A binder for this site on the PA2169 family four-helix-bundle protein from Flavobacteriaceae faces a mixed chemical problem. The helical surface carries acids, bases and amides among its hydrophobic side chains, and covering a polar group costs it contact with water, so the binder must offer something in return. The effects on binding described here come from computed structures, and neither structures nor outcomes are measured.

Target sequence: MNTKSKQIAESLNSILVKNIDAQNGFQRAIDHTENELLKAYFKSLAQGRKTFIEELKDELTYYGESYEFSGTISEDIHLGWVDFKLLFTSNTDEAMLKEAIRGEETSLQEYKNILKSEKFPERTETLLQNQLDRIQTNLVQTQEIKNSIISS

Starting binder, a 69-residue minibinder: MKLSKKELKELVKALTRMNDIFYDKVLPEIRKIFSSENYSPLQNEYNEATKAFDKVNVDLIKLLIELSR

Co-folded model of the target and the binder:
Amino acid sequence: MNTKSKQIAESLNSILVKNIDAQNGFQRAIDHTENELLKAYFKSLAQGRKTFIEELKDELTYYGESYEFSGTISEDIHLGWVDFKLLFTSNTDEAMLKEAIRGEETSLQEYKNILKSEKFPERTETLLQNQLDRIQTNLVQTQEIKNSIISS
Amino acid sequence: MKLSKKELKELVKALTRMNDIFYDKVLPEIRKIFSSENYSPLQNEYNEATKAFDKVNVDLIKLLIELSR
């Protein structure tokens, strides 16, 4: 693997970790809400992140990296949602949705940063851009769901 | 029209099963077809299907919120 492929793999590993953090955050929201509709919604967001994780693992395999080899996947995942402990201090559905919005905003910015700072081959750029578009949509939709719950 | 708690639970269960099948079973099999190759039109259809399914999921959740108030 040349130096550029190694830089690409490092960027993909960084985003992989952020998606694992987000998946864990949505799982904690599932565990704390008693609203069955919000459980289903947060589960769908977690499933979306699981899909991103698998897509990124496949892309890392394409560049000749396995996450076993890279050693960059950590079970000590506390970095992606720095404010996640706030969900445990407030258990209202509104607070959980606000934290989900903050997490989506953080993910969106991270994707924008790596797409701006790294020139990816077309297949990888397409992958990351599609994930970015889905995160952007999720952000808007989470805001709409929050507004629907407040207005009821 | 309003939903009973039982009707809501049944609809949420159906939505959850639909999402489990699509995201956890169907999408991985489609990815196996193109992930080891160069970019292909199948990847475009995969991406469009995931976006469409996300939208249906959210639209259904918003509708169920309105029907359950």

Each step applies one or more swaps to the incumbent, the best design so far. Swaps always refer to the binder, and target residues are labelled as such.

## Step 1: N19T/N47S

Binder N19, on helix 1, grazes target S44 and Q47, while N47, on helix 2, rests against target N130 and hydrogen-bonds to it. The pair of swaps is predicted to be neutral, and the starting design stays. T19 hydrogen-bonds to target Q47, and S47 keeps the contacts with target N130. Small hydroxyl side chains seem able to stand in for these amides.

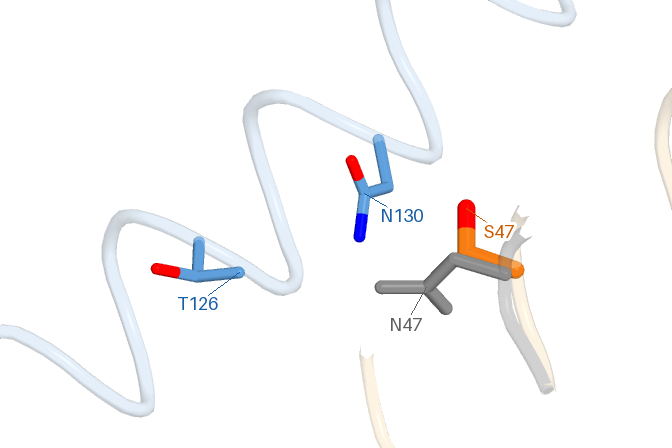
N47S is shown with the old side chain in gray, the new one in orange, and target T126 and N130 in blue. In every panel, a dashed line is a polar contact in that particular model; a bond that most other predictions lack is treated as absent in the text.

## Step 2: S36D

Binder S36 lies in the loop between the helices and has no lasting contact with the target. Aspartate here is inferior by the score and is dropped. D36 only brushes target R123, and neighboring binder S35 loses its packing against target D58. The new charge may disturb the loop without earning a salt bridge.

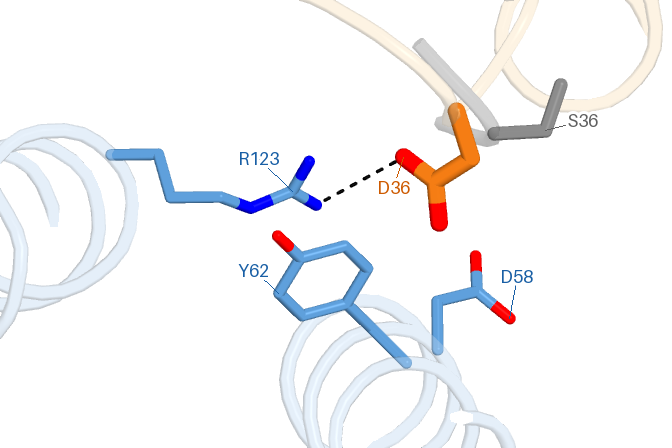
S36D is shown with target D58, Y62 and R123.

## Step 3: Q43K/L64P

On helix 2, binder Q43 lightly touches target R123, and L64 packs against target L37. The combination is predicted to be strongly deleterious, and the binder can no longer be placed reliably. Proline lacks the backbone hydrogen that a helix needs, making it the likelier culprit, although lysine near target R123 could also contribute.

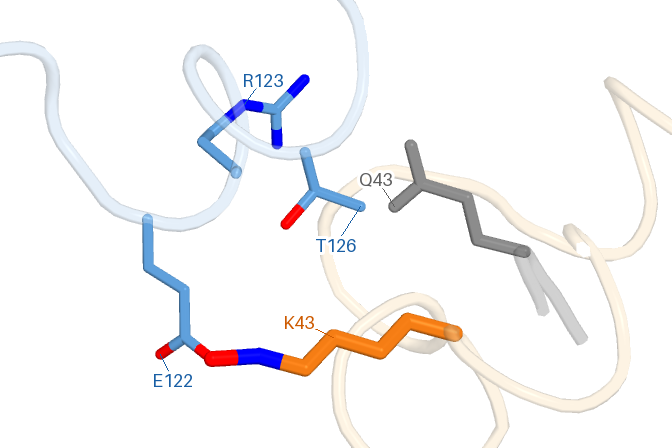
Q43K is shown with target E122, R123 and T126.

## Step 4: I61A

Binder I61, on helix 2, sits against the ring of target Y41. Trimming it to alanine is predicted to be deleterious. A61 still reaches the ring, but the hydrogen bond from binder N57 to target S44 disappears amid other small rearrangements. A methyl group probably covers too little of this hydrophobic surface.

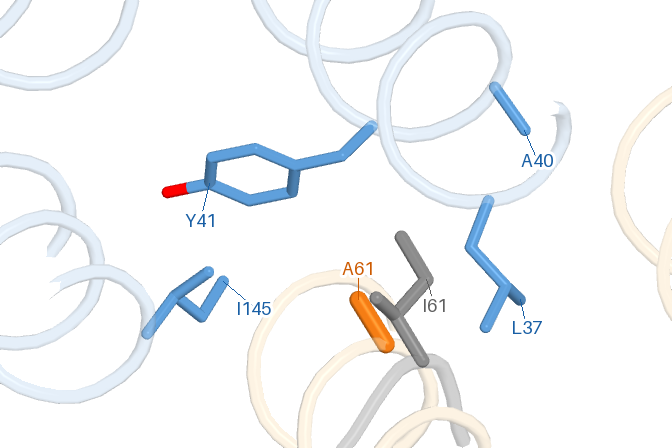
I61A is shown with target L37, A40, Y41 and I145.

## Step 5: L64G

This swap removes the side chain that binder L64 lays against target L37. By the score, the result is inferior to the incumbent. G64 hardly reaches that leucine, and new packing by binder Y23 and R31 does not make up the difference. Glycine likely costs both hydrophobic contact and helix stability.

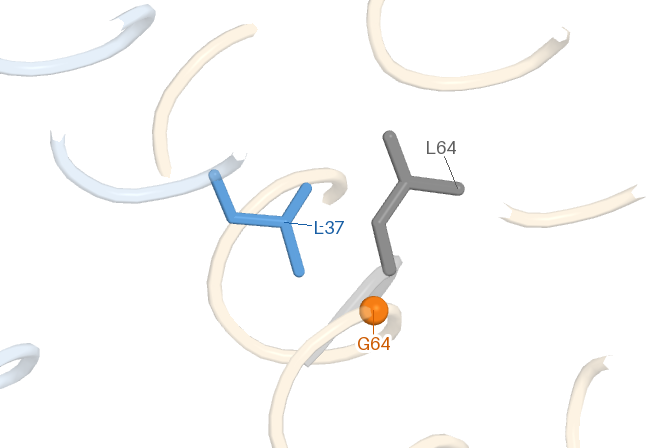
L64G is shown with target L37.

## Step 6: K51L

Binder K51, midway along helix 2, forms a salt bridge with target D133 and leans on target R134. Leucine is predicted to be neutral, so lysine stays. L51 gives up the bridge but packs against target R134 and T137, which suggests that nonpolar contact can repay the loss of this charge pair.

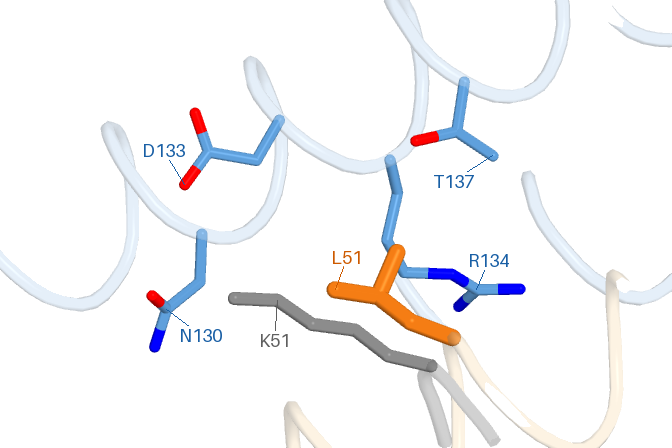
K51L is shown with target N130, D133, R134 and T137.

## Step 7: P28V/K55Q

Binder P28 sits within helix 1 without a persistent target partner, and K55, on helix 2, grazes target Q141. The variant is superior by the score and becomes the incumbent.

V28 also stays out of the interface, whereas Q55 hydrogen-bonds to target Q141 and E144. Binder N47 gains contacts with target D133 and R134, though binder D54 loses its salt bridge to the latter. Removing proline may steady the helix, and glutamine may suit its polar neighbors, but neither swap is tested alone.

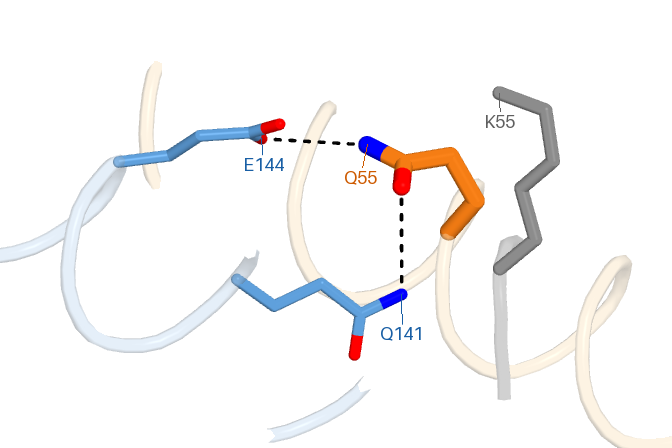
K55Q is shown with target Q141 and E144.

## Step 8: N19I

In the new incumbent, binder N19 still only skims target S44 and Q47. Isoleucine is predicted to be deleterious. I19 packs against target A40 and S44, while binder N57 loses its hydrogen bond to that serine. A branched hydrocarbon may crowd a polar contact that it cannot replace.

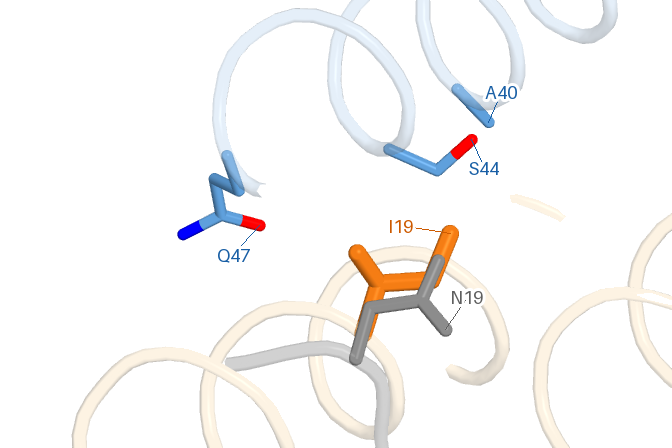
N19I is shown with target A40, S44 and Q47.

## Step 9: N19T/L64W

Binder N19 lies at the edge of target S44 and Q47, and L64 rests on target L37. This design is far inferior by the score, with no dependable bound arrangement to inspect. Because N19T is tolerated alongside N47S in step 1, suspicion falls on tryptophan, which may be too bulky for the leucine's place. The pairing leaves that unproven.

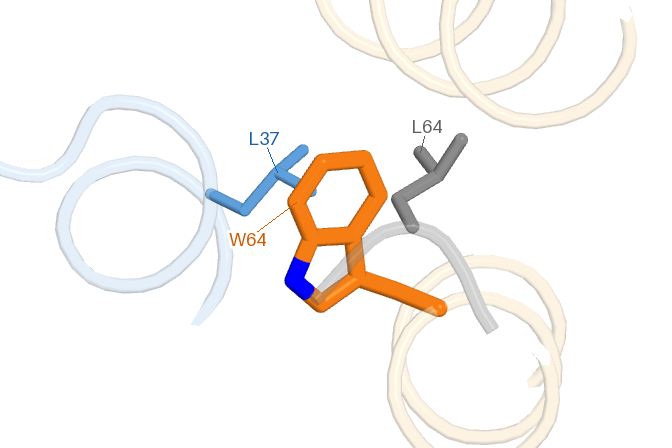
L64W is shown with target L37.

## Step 10: S40I

Binder S40, near the start of helix 2, makes no sustained contact with the target. The swap is predicted to be beneficial and joins P28V/K55Q in the incumbent. I40 packs against target E122 and R123. Charged side chains have hydrocarbon stems, and isoleucine probably uses these to extend the interface.

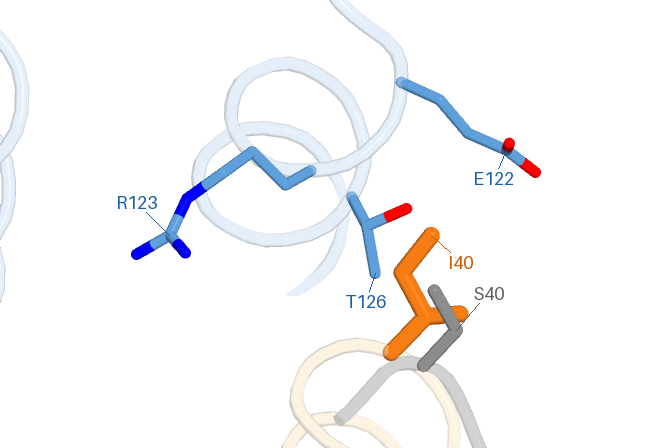
S40I is shown with target E122, R123 and T126.

## Step 11: T16I/Q55N

Binder T16, on helix 1, lies against target K43, and Q55 hydrogen-bonds to target Q141. Together the swaps are predicted to be strongly deleterious. The binder shifts, leaving I16 without a steady partner and N55 only grazing target T137 and Q141. Binder L8 and V12 come off target L37, and the salt bridge from binder D20 to target K43 breaks. Either the larger isoleucine or the shorter amide could start this movement.

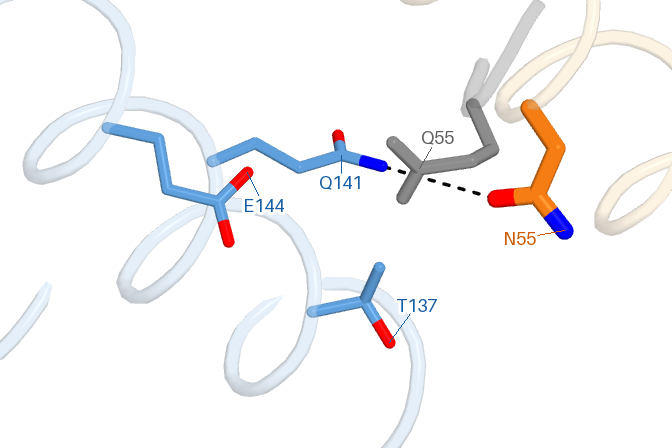
Q55N is shown with target T137, Q141 and E144.

## Step 12: Q43A

Binder Q43 now packs against target T126 and L127. Alanine comes out level by the score and is not adopted. A43 makes only glancing contact with target T126 and N130, while binder Q55 regains a hydrogen bond to target E144. The packing at position 43 appears dispensable.

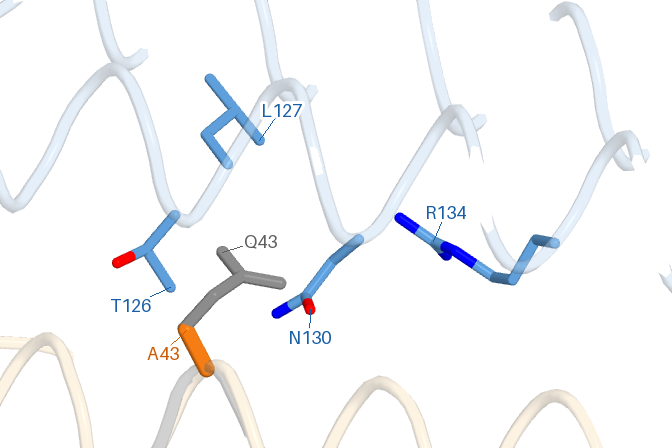
Q43A is shown with target T126, L127, N130 and R134.

## Step 13: Y46K

Binder Y46, on helix 2, both lies against target E55 and hydrogen-bonds to it. The predicted effect of lysine is neutral, leaving the incumbent in place. K46 forms a salt bridge with target E55 but also approaches the positive target R134, and binder D24 loses its bridge to target K50. The gains and costs plausibly cancel.

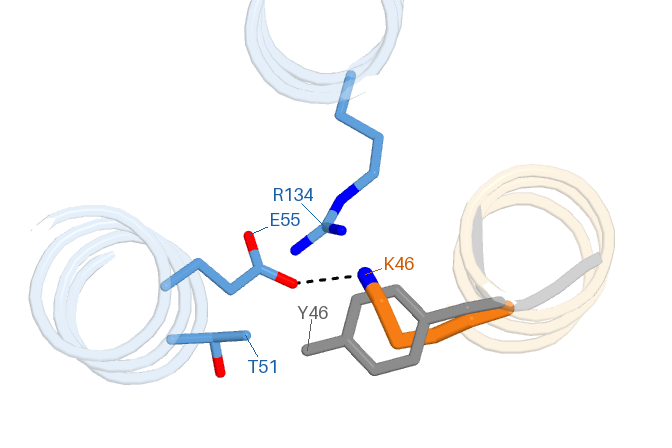
Y46K is shown with target T51, E55 and R134.

## Step 14: V12I/K51N

Binder V12, on helix 1, touches target E36 and L37. K51 lies along target D133 and R134, pairing its charge with the aspartate. The double swap proves inferior by the score. I12 keeps the same partners, but N51 retains only target R134, and binder N47 loses its hydrogen bonds to target D133 and R134. Unlike leucine in step 6, asparagine may offer too little packing to offset the lost bridge, though V12I could share the blame.

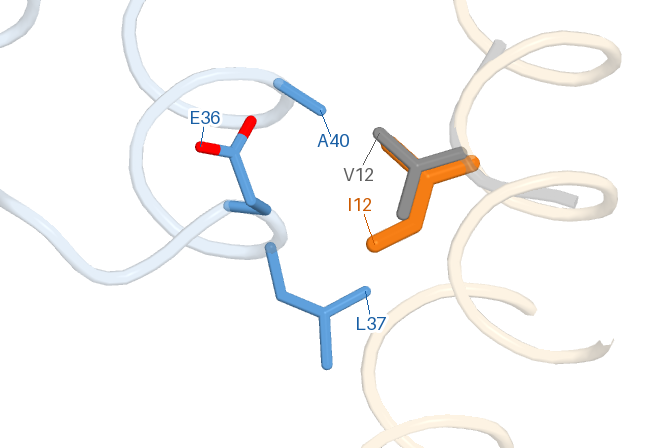
V12I is shown with target E36, L37 and A40.

## Step 15: I61W

In the incumbent, binder I61 nestles against target Y41 and I145. Enlarging it to tryptophan is predicted to be deleterious. W61 contacts target L37, A40 and Y41, while binder L8 and V12 lose their hold on target L37. The large ring seems to displace its own neighbors, and with step 4 this points to a preference for medium size.

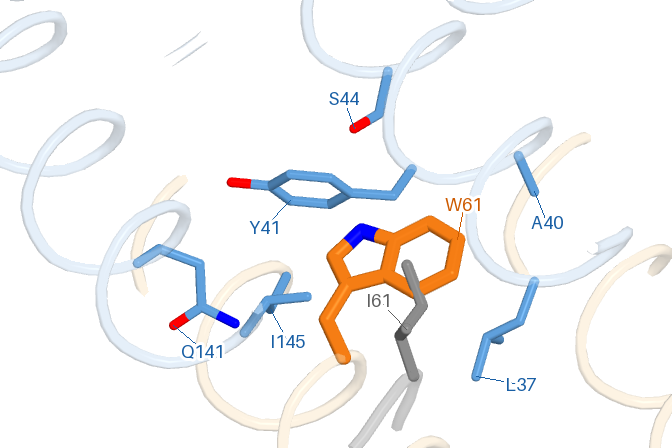
I61W is shown with target L37, A40, Y41, S44, Q141 and I145.

## Step 16: Q55R

Binder Q55 enters this step hydrogen-bonded to target Q141. Arginine is neither superior nor inferior by the score, so glutamine remains. R55 makes a salt bridge with target E144 instead, apparently trading one polar contact for another of similar worth.

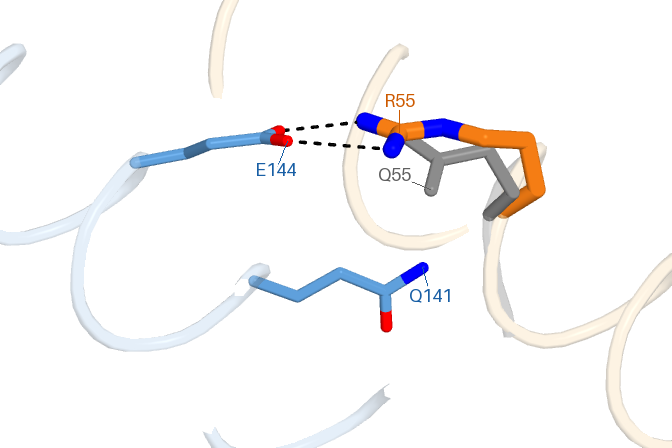
Q55R is shown with target Q141 and E144.

## Step 17: N19Q/V58S

Binder N19 brushes target S44 and Q47, while V58, on helix 2, packs among target Y41, Q141 and I145. The pair is predicted to be neutral and is not carried forward. Q19 hydrogen-bonds to the backbone of target A40 and rests on target S44, whereas S58 keeps only target Q141. A gain at one position may mask a loss at the other.

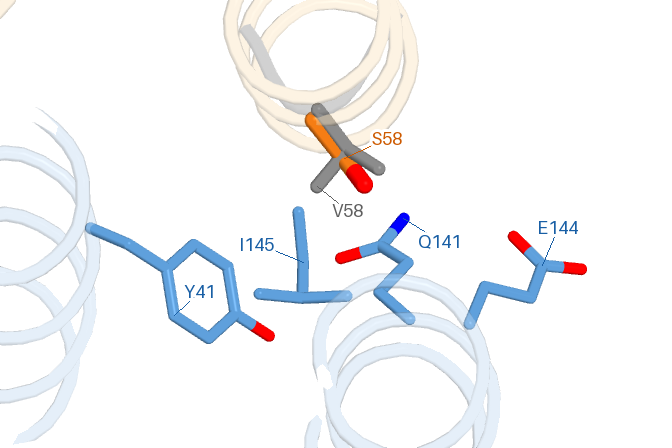
V58S is shown with target Y41, Q141, E144 and I145.

## Step 18: N19L/R31K

Binder N19 has only faint contact with target S44 and Q47, and R31, late in helix 1, lies against target E54 in a salt bridge. By the score, this variant is far inferior. L19 packs on target S44, and K31 merely grazes target E55. Binder N57 loses its hydrogen bond to target S44, and binder D20 its bridge to target K43. Leucine may repeat the crowding inferred in step 8 while lysine fails to replace arginine's contacts, but the effects cannot be separated.

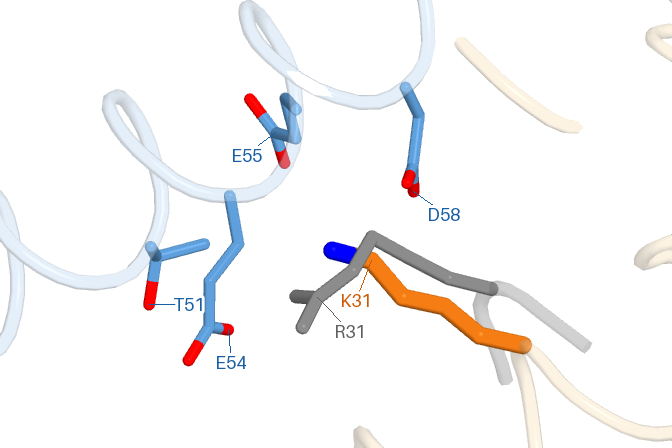
R31K is shown with target T51, E54, E55 and D58.

## The resulting design

The best design overall is the incumbent from step 10, which carries P28V/S40I/K55Q. It is superior to the start by the score, and its interface is predicted with confidence.

Final sequence: MKLSKKELKELVKALTRMNDIFYDKVLVEIRKIFSSENYIPLQNEYNEATKAFDQVNVDLIKLLIELSR

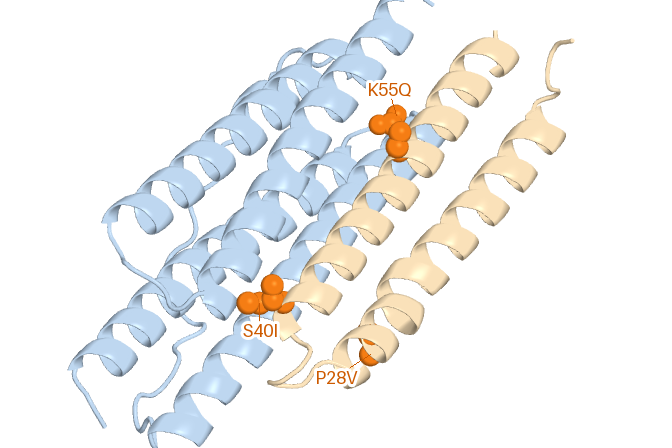
The whole final complex is shown with the target in pale blue, the binder in pale orange, and the side chains that differ from the start as orange spheres.

## What this target wants from a binder

The predictions favor medium-sized aliphatic side chains over the target's hydrophobic patch. Binder L8, V12, L64 and I65 gather around target L37, while binder V58 and I61 cover target Y41 and I145. At the other end of helix 2, they favor isoleucine at binder position 40, against target E122 and R123.

Elsewhere the modelled interface relies on matched polar groups. Binder D20, D24, R31 and K62 pair with target K43, K50, E54 and E144, respectively. Binder N47 hydrogen-bonds to target D133 and R134, and binder N57 to target S44. A long polar side chain, glutamine or arginine, suits binder position 55, with valine in place of proline at 28. There is some latitude at binder positions 43, 46 and 51, where alanine, lysine and leucine, respectively, are predicted to be neutral.

The predictions disfavor alanine or tryptophan at binder position 61, glycine at 64, aspartate at 36 and isoleucine at 19, where a polar residue looks safer. Proline or tryptophan at 64, T16I, N19L, R31K and Q55N also call for caution, as do V12I and K51N to a lesser degree, although the evidence against each comes only from paired swaps.